The starting design is an antibody Fv that sits across loops, strands and a helix of its target, a cupin type-2 domain-containing protein from Actinomycetota. The light chain (LC) supplies most of the contacts, while the heavy chain (HC) holds one charged patch.

Target sequence: MRRVNLSAPEFAYDDQDPDGYRAGMFRMGPLLGAARLGASLYELPPGQALCPYHYEYGEEEWLLVLSGRPTVRHPDGADELEPLDVVCFPRGPEGAHQIRNDSEESVRVLLWSEITHPTATVYPDSGKVGVWTGNRDDDVMVRKSDAVGYYEGED

Starting design: VH: QVQLVQSGAEVKKPGSSVKVSCKASGYTFSKSRIEWVRQAPGQGLEWMGIIRLNYGSTDYNQRFKGRVTITADESTSTAYMELSSLRSEDTAVYYCARFELEGQQTMDLWGQGTLVTVSS VL: DIVMTQTPLSLSVTPGQPASISCRSSQSLKYFRRPILLHWYLQKPGQSPQLLIYESIIQYSGVPDRFSGSGSGTDFTLKISRVEAEDVGVYYCMQDVKEPHTFGQGTKLEIK

This is the structural model for those sequences.
């Protein structure tokens, strides 16, 4: 049976991530043959966040704290979590979140979610929308302020 | 069963053109992309371009400066790569490879290769 | 163009011993909401390239478990835990994040 053990994962970092967003990722869904759900383990060094604040229309996402004390920002404020806390981020604006490490110790969190295409991600702080179609040629990230009229260009 | 079969070796003179065929079988050709890669003798792999059958589009490595044209005939499940204005440095083995949209989303099936020799 | 740099370019290994091949890209291969689009191919003598590892870490169907991939961003590694005679050939990393898709120079693996 395919399995991974989370005690010694090989985290991947990207040295081109901006400061504040330098997290390590261990992606496990494909290794385990998953098709409908995605799962990843993340390592957050002190001062780093996983993603910008965002919400998804097509995906429900779950979080388990494995170690450390992450801070989760959400529509009603921010909460510091502790090991073995479990959280669900529903689809839509009520599920908006950012996971960050405001502590001086490393944080490890397991996240899993639906894999849904097409979908859209909204980034309230920066005013952006991402559309993810399942076809990379049709994916886009745009500013909401760049919205155009329905018939623009349809002459 | 699932395979890409390419046309046979060719010997060409400088300044001429070559058209290599790549016939697909055992899978749904129209839901895939065909990429072309070449390998000069003793050298590494060089990407030439792609045809996206599911989308009806092509893109080319600009290194070839418009000398490459990739086409397909869906009725025969065959892709073609034409390289024009041949030079001696175009002597290479030319491969087609499948990109399956709903599969691994990379080149997971390769043709056998077609040797094109350009000499006077 | 994204430049892919492999090290070493040649590797001679005693059967049963491990091997490791590095691949470094000139730009991050990270693409939002997509896995890492870095792939490993083996070209055995006289054959077409064959896919070994895709998306940095995933073994292609039929590839032995002794092959594994790791890395993200710009630094990637292919590992063979126990080299066998059938593993001889040239190993290439390749990115398809941006066109033109580009390959590393190749790493020739030989049995010593």
């Amino acid at each position: 049976m395919r399995r991974v053990n989370l005690s010694a994962p090989e985290f991947a970092y990207d040295d081109q991530d901006p400061d504040g967003y330098r997290a390590g990722m261990f992606r496990m869904g494909p290794l385990l043959g998953a098709a409908r759900l995605g799962a990843s383990l993340y390592e957050l060094p002190p001062g780093q966040a996983l993603c910008p604040y965002h919400y998804e229309y097509g995906e429900e996402e779950w979080l388990l704290v494995l170690s450390g004390r992450p801070t989760v920002r959400h529509p009603d404020g921010a909460d510091e979590l502790e090991p073995l806390d479990v959280v669900c981020f529903p689809r839509g604006p009520e599920g908006a979140h950012q996971i960050r490490n405001d502590s001086e110790e490393s944080v490890r969190v397991l996240l899993w979610s639906e894999i849904t295409h097409p979908t859209a991600t909204v980034y309230p702080d920066s005013g952006k929308v991402g559309v993810w179609t399942g076809n990379r040629d049709d994916d886009v990230m745009v500013r909401k302020s760049d919205a155009v009229g329905y018939y623009e260009g349809e002459d | 069963q699932v395979q890409l079969v390419q046309s046979g070796a060719e010997v060409k003179k400088p300044g001429s053109s070559v058209k290599v065929s790549c016939k697909a079988s055992g899978y749904t050709f129209s839901k895939s992309r065909i990429e072309w890669v070449r390998q000069a003798p003793g050298q590494g792999l060089e990407w030439m371009g792609i045809i996206r059958l599911n989308y009806g589009s092509t893109d080319y490595n600009q290194r070839f400066k418009g000398r490459v044209t990739i086409t397909a005939d869906e009725s025969t499940s065959t892709a073609y790569m034409e390289l024009s204005s041949l030079r001696s440095e175009d002597t290479a083995v030319y491969y087609c490879a499948r990109f399956e949209l709903e599969g691994q989303q990379t080149m997971d099936l390769w043709g056998q290769g077609t040797l094109v020799t350009v000499s006077s | 163009d994204i430049v892919m740099t492999q090290t070493p370019l040649s590797l001679s290994v005693t059967p049963g011993q491990p091997a490791s091949i590095s691949c470094r890209s000139s730009q991050s291969l990270k693409y939002f909401r997509r896995p890492i689009l870095l792939h490993w191919y083996l070209q055995k003598p006289g054959q077409s390239p064959q896919l070994l590892i895709y998306e940095s870490i995933i073994q292609y169907s039929g590839v032995p478990d002794r092959f594994s991939g790791s890395g993200s961003g710009t630094d990637f590694t292919l590992k063979i835990s126990r080299v066998e005679a059938e593993d001889v050939g040239v190993y290439y990393c390749m990115q398809d994040v941006k066109e033109p898709h580009t390959f590393g120079q190749g790493t020739k693996l030989e049995i010593k």

All structures and effects on binding described here are computed predictions, and none was measured in a laboratory. Numbering is sequential along each chain and follows no antibody scheme. Binder residues carry the label HC or LC.

HC Arg33 and HC Arg52 form salt bridges with target Asp137, and HC Tyr55 hydrogen-bonds to target Asp138. CDR-L1 reaches from the target's acidic loop at Asp14 and Asp17 to its Trp132 and Arg136. CDR-L2 lies against target Arg27, Pro30 and Leu31. This design is the current lead until a variant outranks it.

Round 1 makes the replacements HC R52Y + LC I57V, and the variant scores below the current lead. HC Arg52, in CDR-H2, pairs with target Asp137, and LC Ile57, in CDR-L2, rests on target Arg27 and Leu31. Tyrosine lacks the charge and valine is shorter, so either could be responsible, but the variant cannot be placed reliably enough to read its contacts.

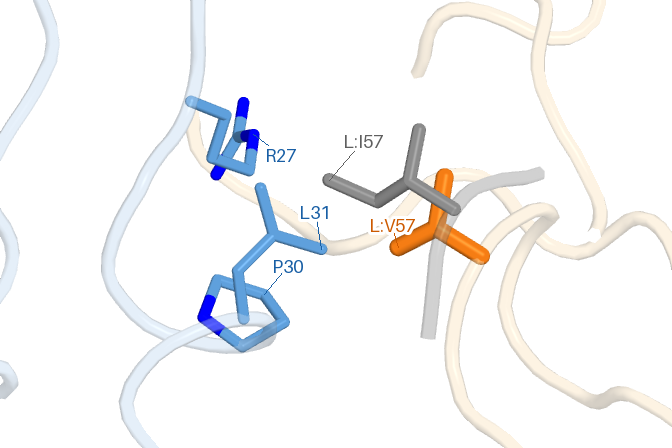
LC I57V is shown with target Arg27, Pro30 and Leu31, with the old side chain in gray, the new one in orange and target residues in blue. Only one of the repeated predictions is pictured each time, with dashes for its possible hydrogen bonds; the text goes by what most predictions agree on, which may be fewer bonds.

Round 2, HC R33H + LC I57V, is computed to be unfavorable. In CDR-H1, a short, mostly neutral histidine would probably not keep the salt bridge from HC Arg33 to target Asp137. The binding geometry is again uncertain, however, and the accompanying valine may share the blame.

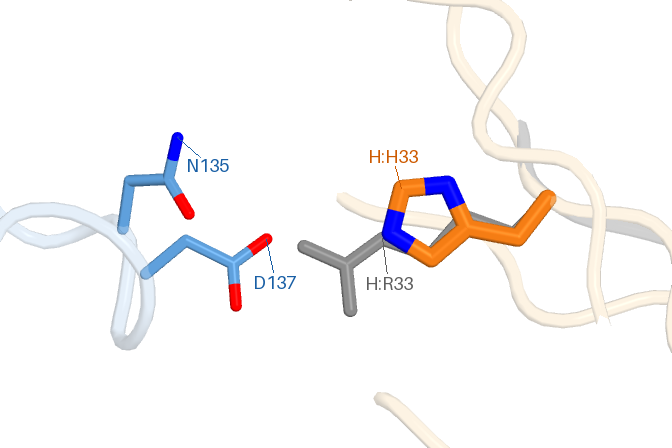
HC R33H appears with target Asn135 and Asp137, with the variant overlaid on the earlier design's pose.

In round 3, LC E55D scores about level with the current lead. The CDR-L2 glutamate forms a salt bridge with target Arg27, whereas the shorter aspartate reaches that residue through a backbone hydrogen bond. The exchange seems roughly even, and the starting design stays.

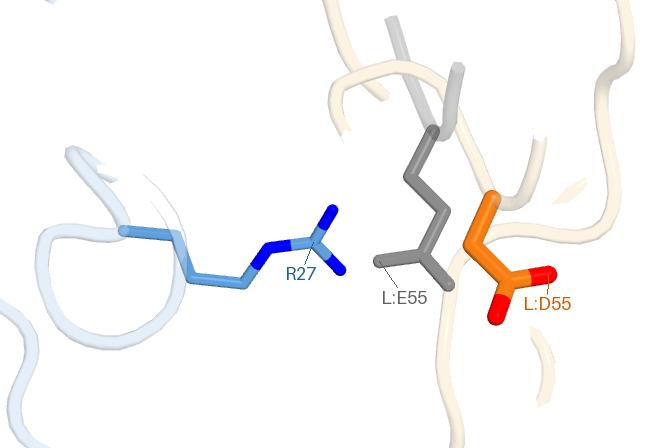
LC E55D is drawn beside target Arg27.

Round 4 tries LC R33F, which is favored by the calculation. This CDR-L1 arginine forms salt bridges with target Glu56 and Glu59 and lies against target Trp132, while the phenylalanine has no consistent partner. Nearby, though, LC Tyr31 gains packing against target Arg136 and hydrogen bonds to that residue's backbone and to target Asp139. The benefit may therefore be indirect, arising from how the loop settles. The variant becomes the current lead.

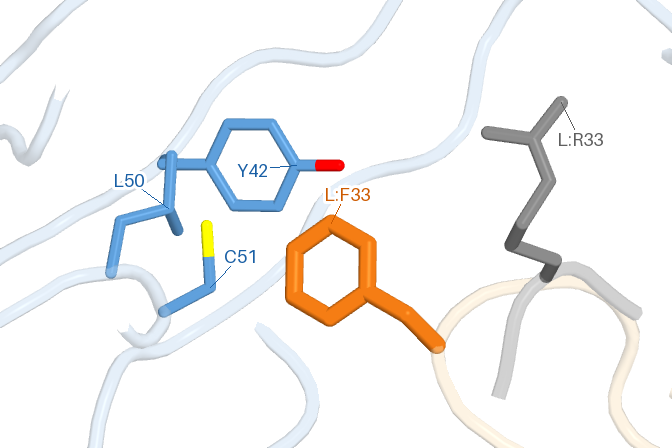
LC R33F is shown with target Tyr42, Leu50 and Cys51, with the old binder overlaid on the new pose.

Round 5 combines LC F33I + LC I57Y and scores below the current lead. Neither side chain at LC position 33 holds a stable contact. LC Tyr57 still touches target Leu31 but trades packing on target Arg27 for a hydrogen bond to its backbone, and LC Ser28 loses its backbone hydrogen bond to target Gln16. The bulky tyrosine may shift the light chain, although the two replacements cannot be judged separately. Neither is kept.

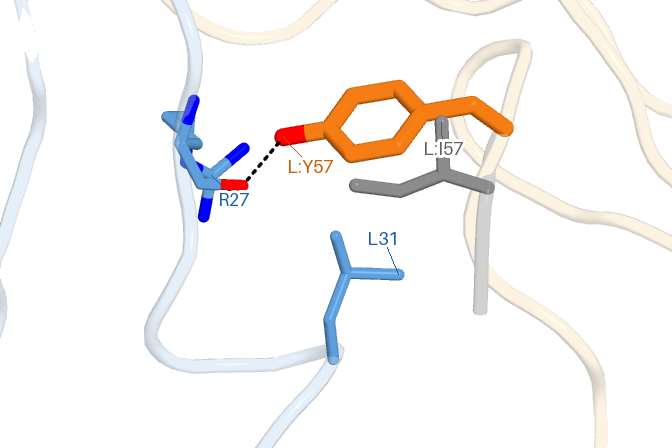
LC I57Y appears alongside target Arg27 and Leu31.

In round 6, HC T58A + HC L101I is computed to be favorable. HC position 58, in CDR-H2, has no lasting contact before or after. In CDR-H3, HC Ile101 packs against target Asn135, which the leucine did not engage, and HC Gln105 gains a hydrogen bond to target Arg136. Branching closer to the backbone may help position this loop, but the alanine could also contribute. Both are carried forward.

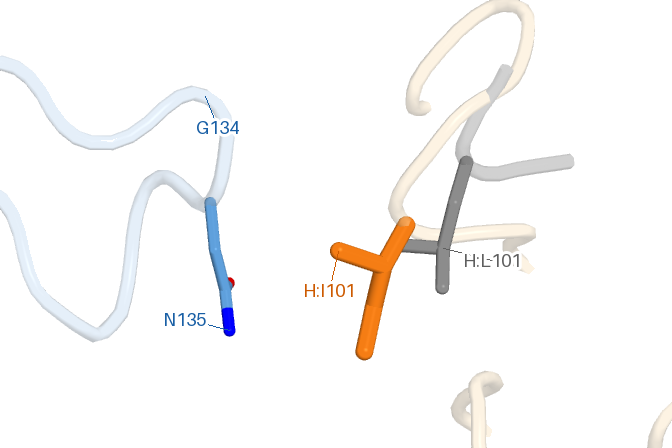
HC L101I is shown with target Gly134 and Asn135.

Round 7, LC I58V, leaves the ranking essentially unchanged. Isoleucine and valine both rest on target Pro30, suggesting that this CDR-L2 contact does not need the extra carbon. The current lead retains isoleucine.

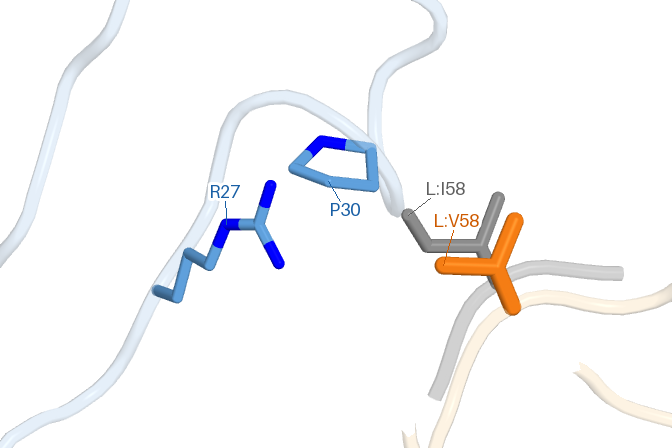
LC I58V is drawn with target Arg27 and Pro30.

Round 8 tries HC R33N, which scores far below the current lead. Despite lying near the like charge of target Arg136, HC Arg33 hydrogen-bonds to target Asn135 and pairs with target Asp137. With asparagine, no dependable binding arrangement emerges. This single replacement isolates the position and suggests that arginine's reach and charge outweigh any repulsion.

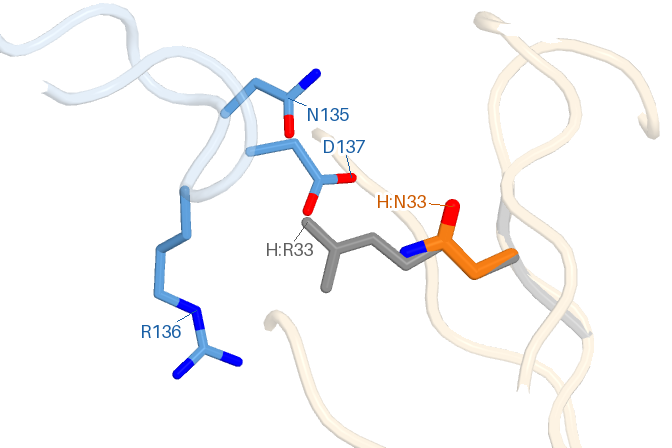
HC R33N appears with target Asn135, Arg136 and Asp137, with the variant overlaid on the earlier design's pose.

In round 9, LC K30G is disfavored by the calculation. The CDR-L1 lysine lies along target Asp14 and forms a salt bridge with target Asp17, whereas glycine only grazes the former. LC Tyr31 also loses its packing on target Arg136 and its hydrogen bond to target Asp139, and HC Gln105 loses its bond to target Arg136. Removing a charged anchor while adding flexibility plausibly unsettles the wider interface, and the lysine stays.

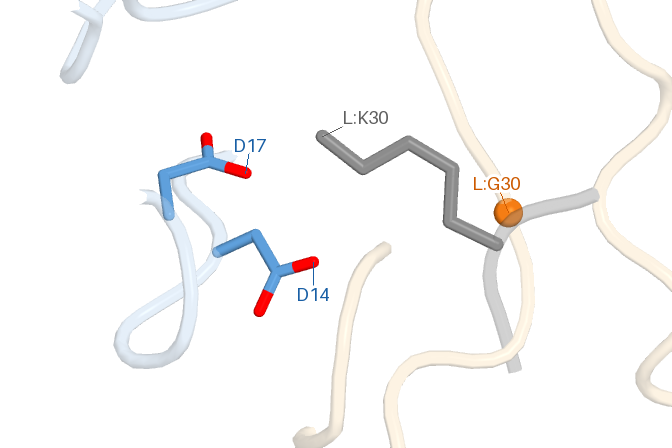
LC K30G is shown with target Asp14 and Asp17.

Round 10, HC Y55N, comes out about even with the current lead. The CDR-H2 tyrosine packs against target Asp137 and hydrogen-bonds to target Asp138, and asparagine maintains neither interaction. The contacts do not explain why this costs so little. The replacement is not adopted.

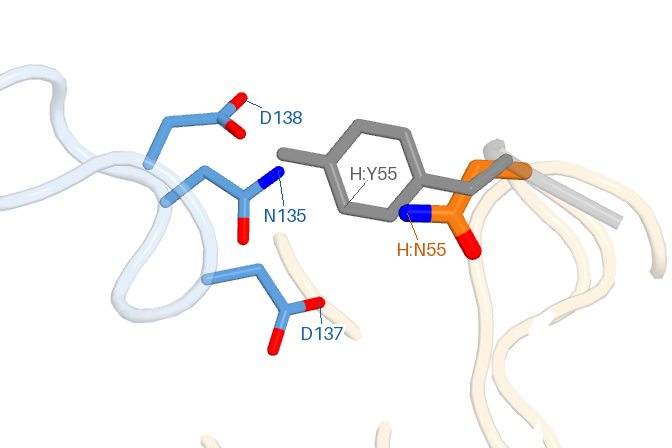
HC Y55N is drawn with target Asn135, Asp137 and Asp138.

Round 11 pairs HC R33G + LC I58L and is computed to be strongly unfavorable. Glycine has no side chain to offer target Asn135 or Asp137, and leucine reshapes the group that meets target Pro30. The modelled complex is too uncertain to show new contacts. Round 8 makes the missing arginine the likelier cause, without clearing the leucine, and both replacements are dropped.

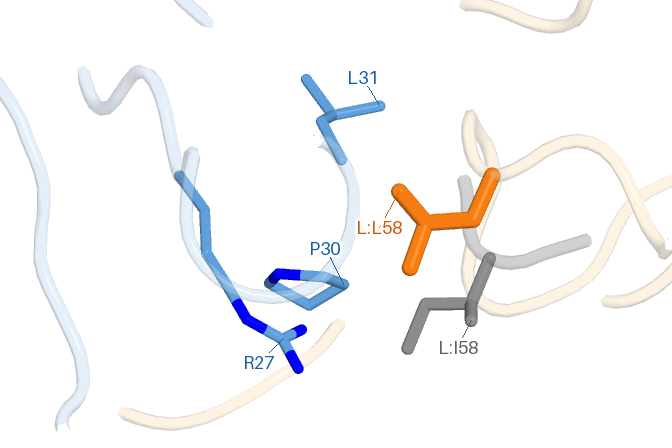
LC I58L appears with target Arg27, Pro30 and Leu31.

In round 12, LC P35H scores above the current lead. Proline and histidine each only brush target Arg27, but LC Phe33 now packs against target Tyr42. Proline restricts the backbone, so replacing it may let CDR-L1 bring the two aromatic rings together. The histidine joins the current lead.

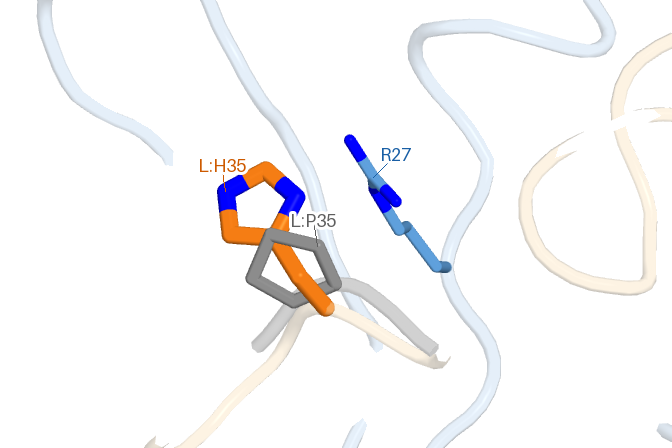
LC P35H is shown beside target Arg27.

Round 13 makes LC Y31T, and the calculation disfavors it. The tyrosine lies against target Arg136 and Asp139 and hydrogen-bonds to the latter, while threonine finds no stable partner. LC Phe33 also leaves target Tyr42, Leu50 and Cys51 for target Trp132. Threonine keeps a hydroxyl but probably lacks the reach and broad surface to hold the loop in place, so tyrosine remains.

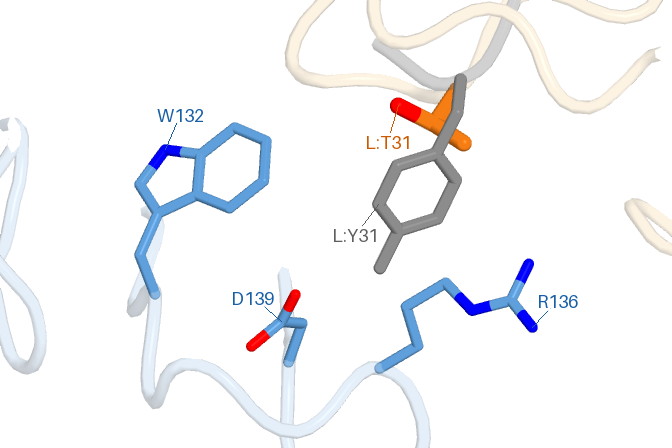
LC Y31T is drawn with target Trp132, Arg136 and Asp139.

Round 14, HC F99S + HC Q104I, is favored by the calculation. In CDR-H3, the serine gives up phenylalanine's packing on target Arg136, and the isoleucine lightly touches that residue where glutamine had no regular contact. LC Ser26 gains a backbone hydrogen bond to target Gln16, LC Thr74 a hydrogen bond to target Asp15, and LC Arg34 packing on target Trp132. HC Arg33 no longer crowds the like-charged target Arg136, although packing is lost between HC Ile101 and target Asn135 and between LC Ser28 and target Gln16. The pair seems to reseat the binder, with neither replacement creditable alone, and both are kept.

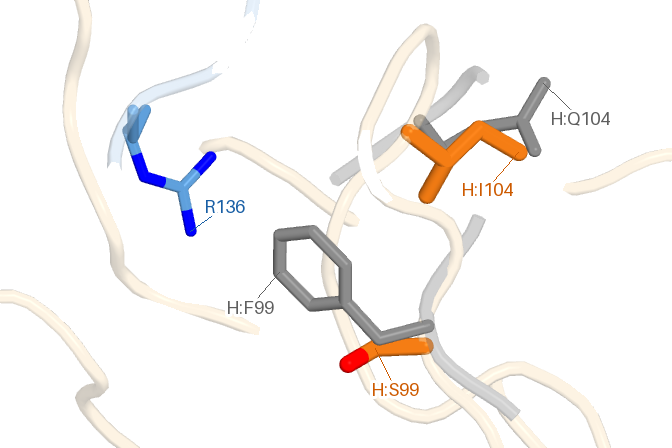
HC F99S + HC Q104I is shown with target Arg136.

The best design of the series carries HC T58A + HC F99S + HC L101I + HC Q104I + LC R33F + LC P35H. It scores far above the start, and its interface is predicted with confidence.

Final design: VH: QVQLVQSGAEVKKPGSSVKVSCKASGYTFSKSRIEWVRQAPGQGLEWMGIIRLNYGSADYNQRFKGRVTITADESTSTAYMELSSLRSEDTAVYYCARSEIEGIQTMDLWGQGTLVTVSS VL: DIVMTQTPLSLSVTPGQPASISCRSSQSLKYFFRHILLHWYLQKPGQSPQLLIYESIIQYSGVPDRFSGSGSGTDFTLKISRVEAEDVGVYYCMQDVKEPHTFGQGTKLEIK

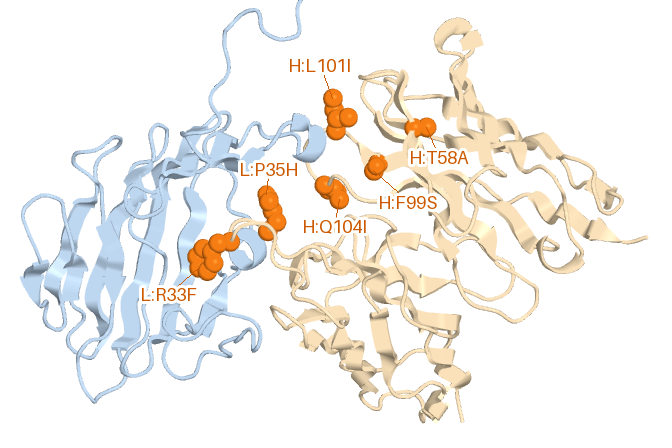
The whole final complex is shown with the target in pale blue, the binder in pale orange and the side chains that differ from the start as orange spheres.

Against this target, the predictions favor long, positive side chains facing its aspartates: HC Arg33 at target Asp137 above all, accompanied by HC Arg52, and LC Lys30 at target Asp14 and Asp17. They also favor aromatic residues in CDR-L1, with LC Tyr31 against target Arg136 and Asp139, and LC Phe33 against target Tyr42, Leu50 and Cys51. In the final model, LC Arg34 pairs with target Glu56 and Glu59, HC Gln105 and LC Asp96 engage target Arg136, and LC Ile57 covers target Arg27 and Leu31.

The calculations tolerate shorter side chains at HC position 55 and LC positions 55 and 58, and prefer histidine to proline at LC position 35. They argue against shortening or neutralizing HC Arg33, stripping the side chain from LC Lys30, or removing the ring of LC Tyr31. Valine and tyrosine at LC position 57 also warrant caution, though each appears only alongside another replacement.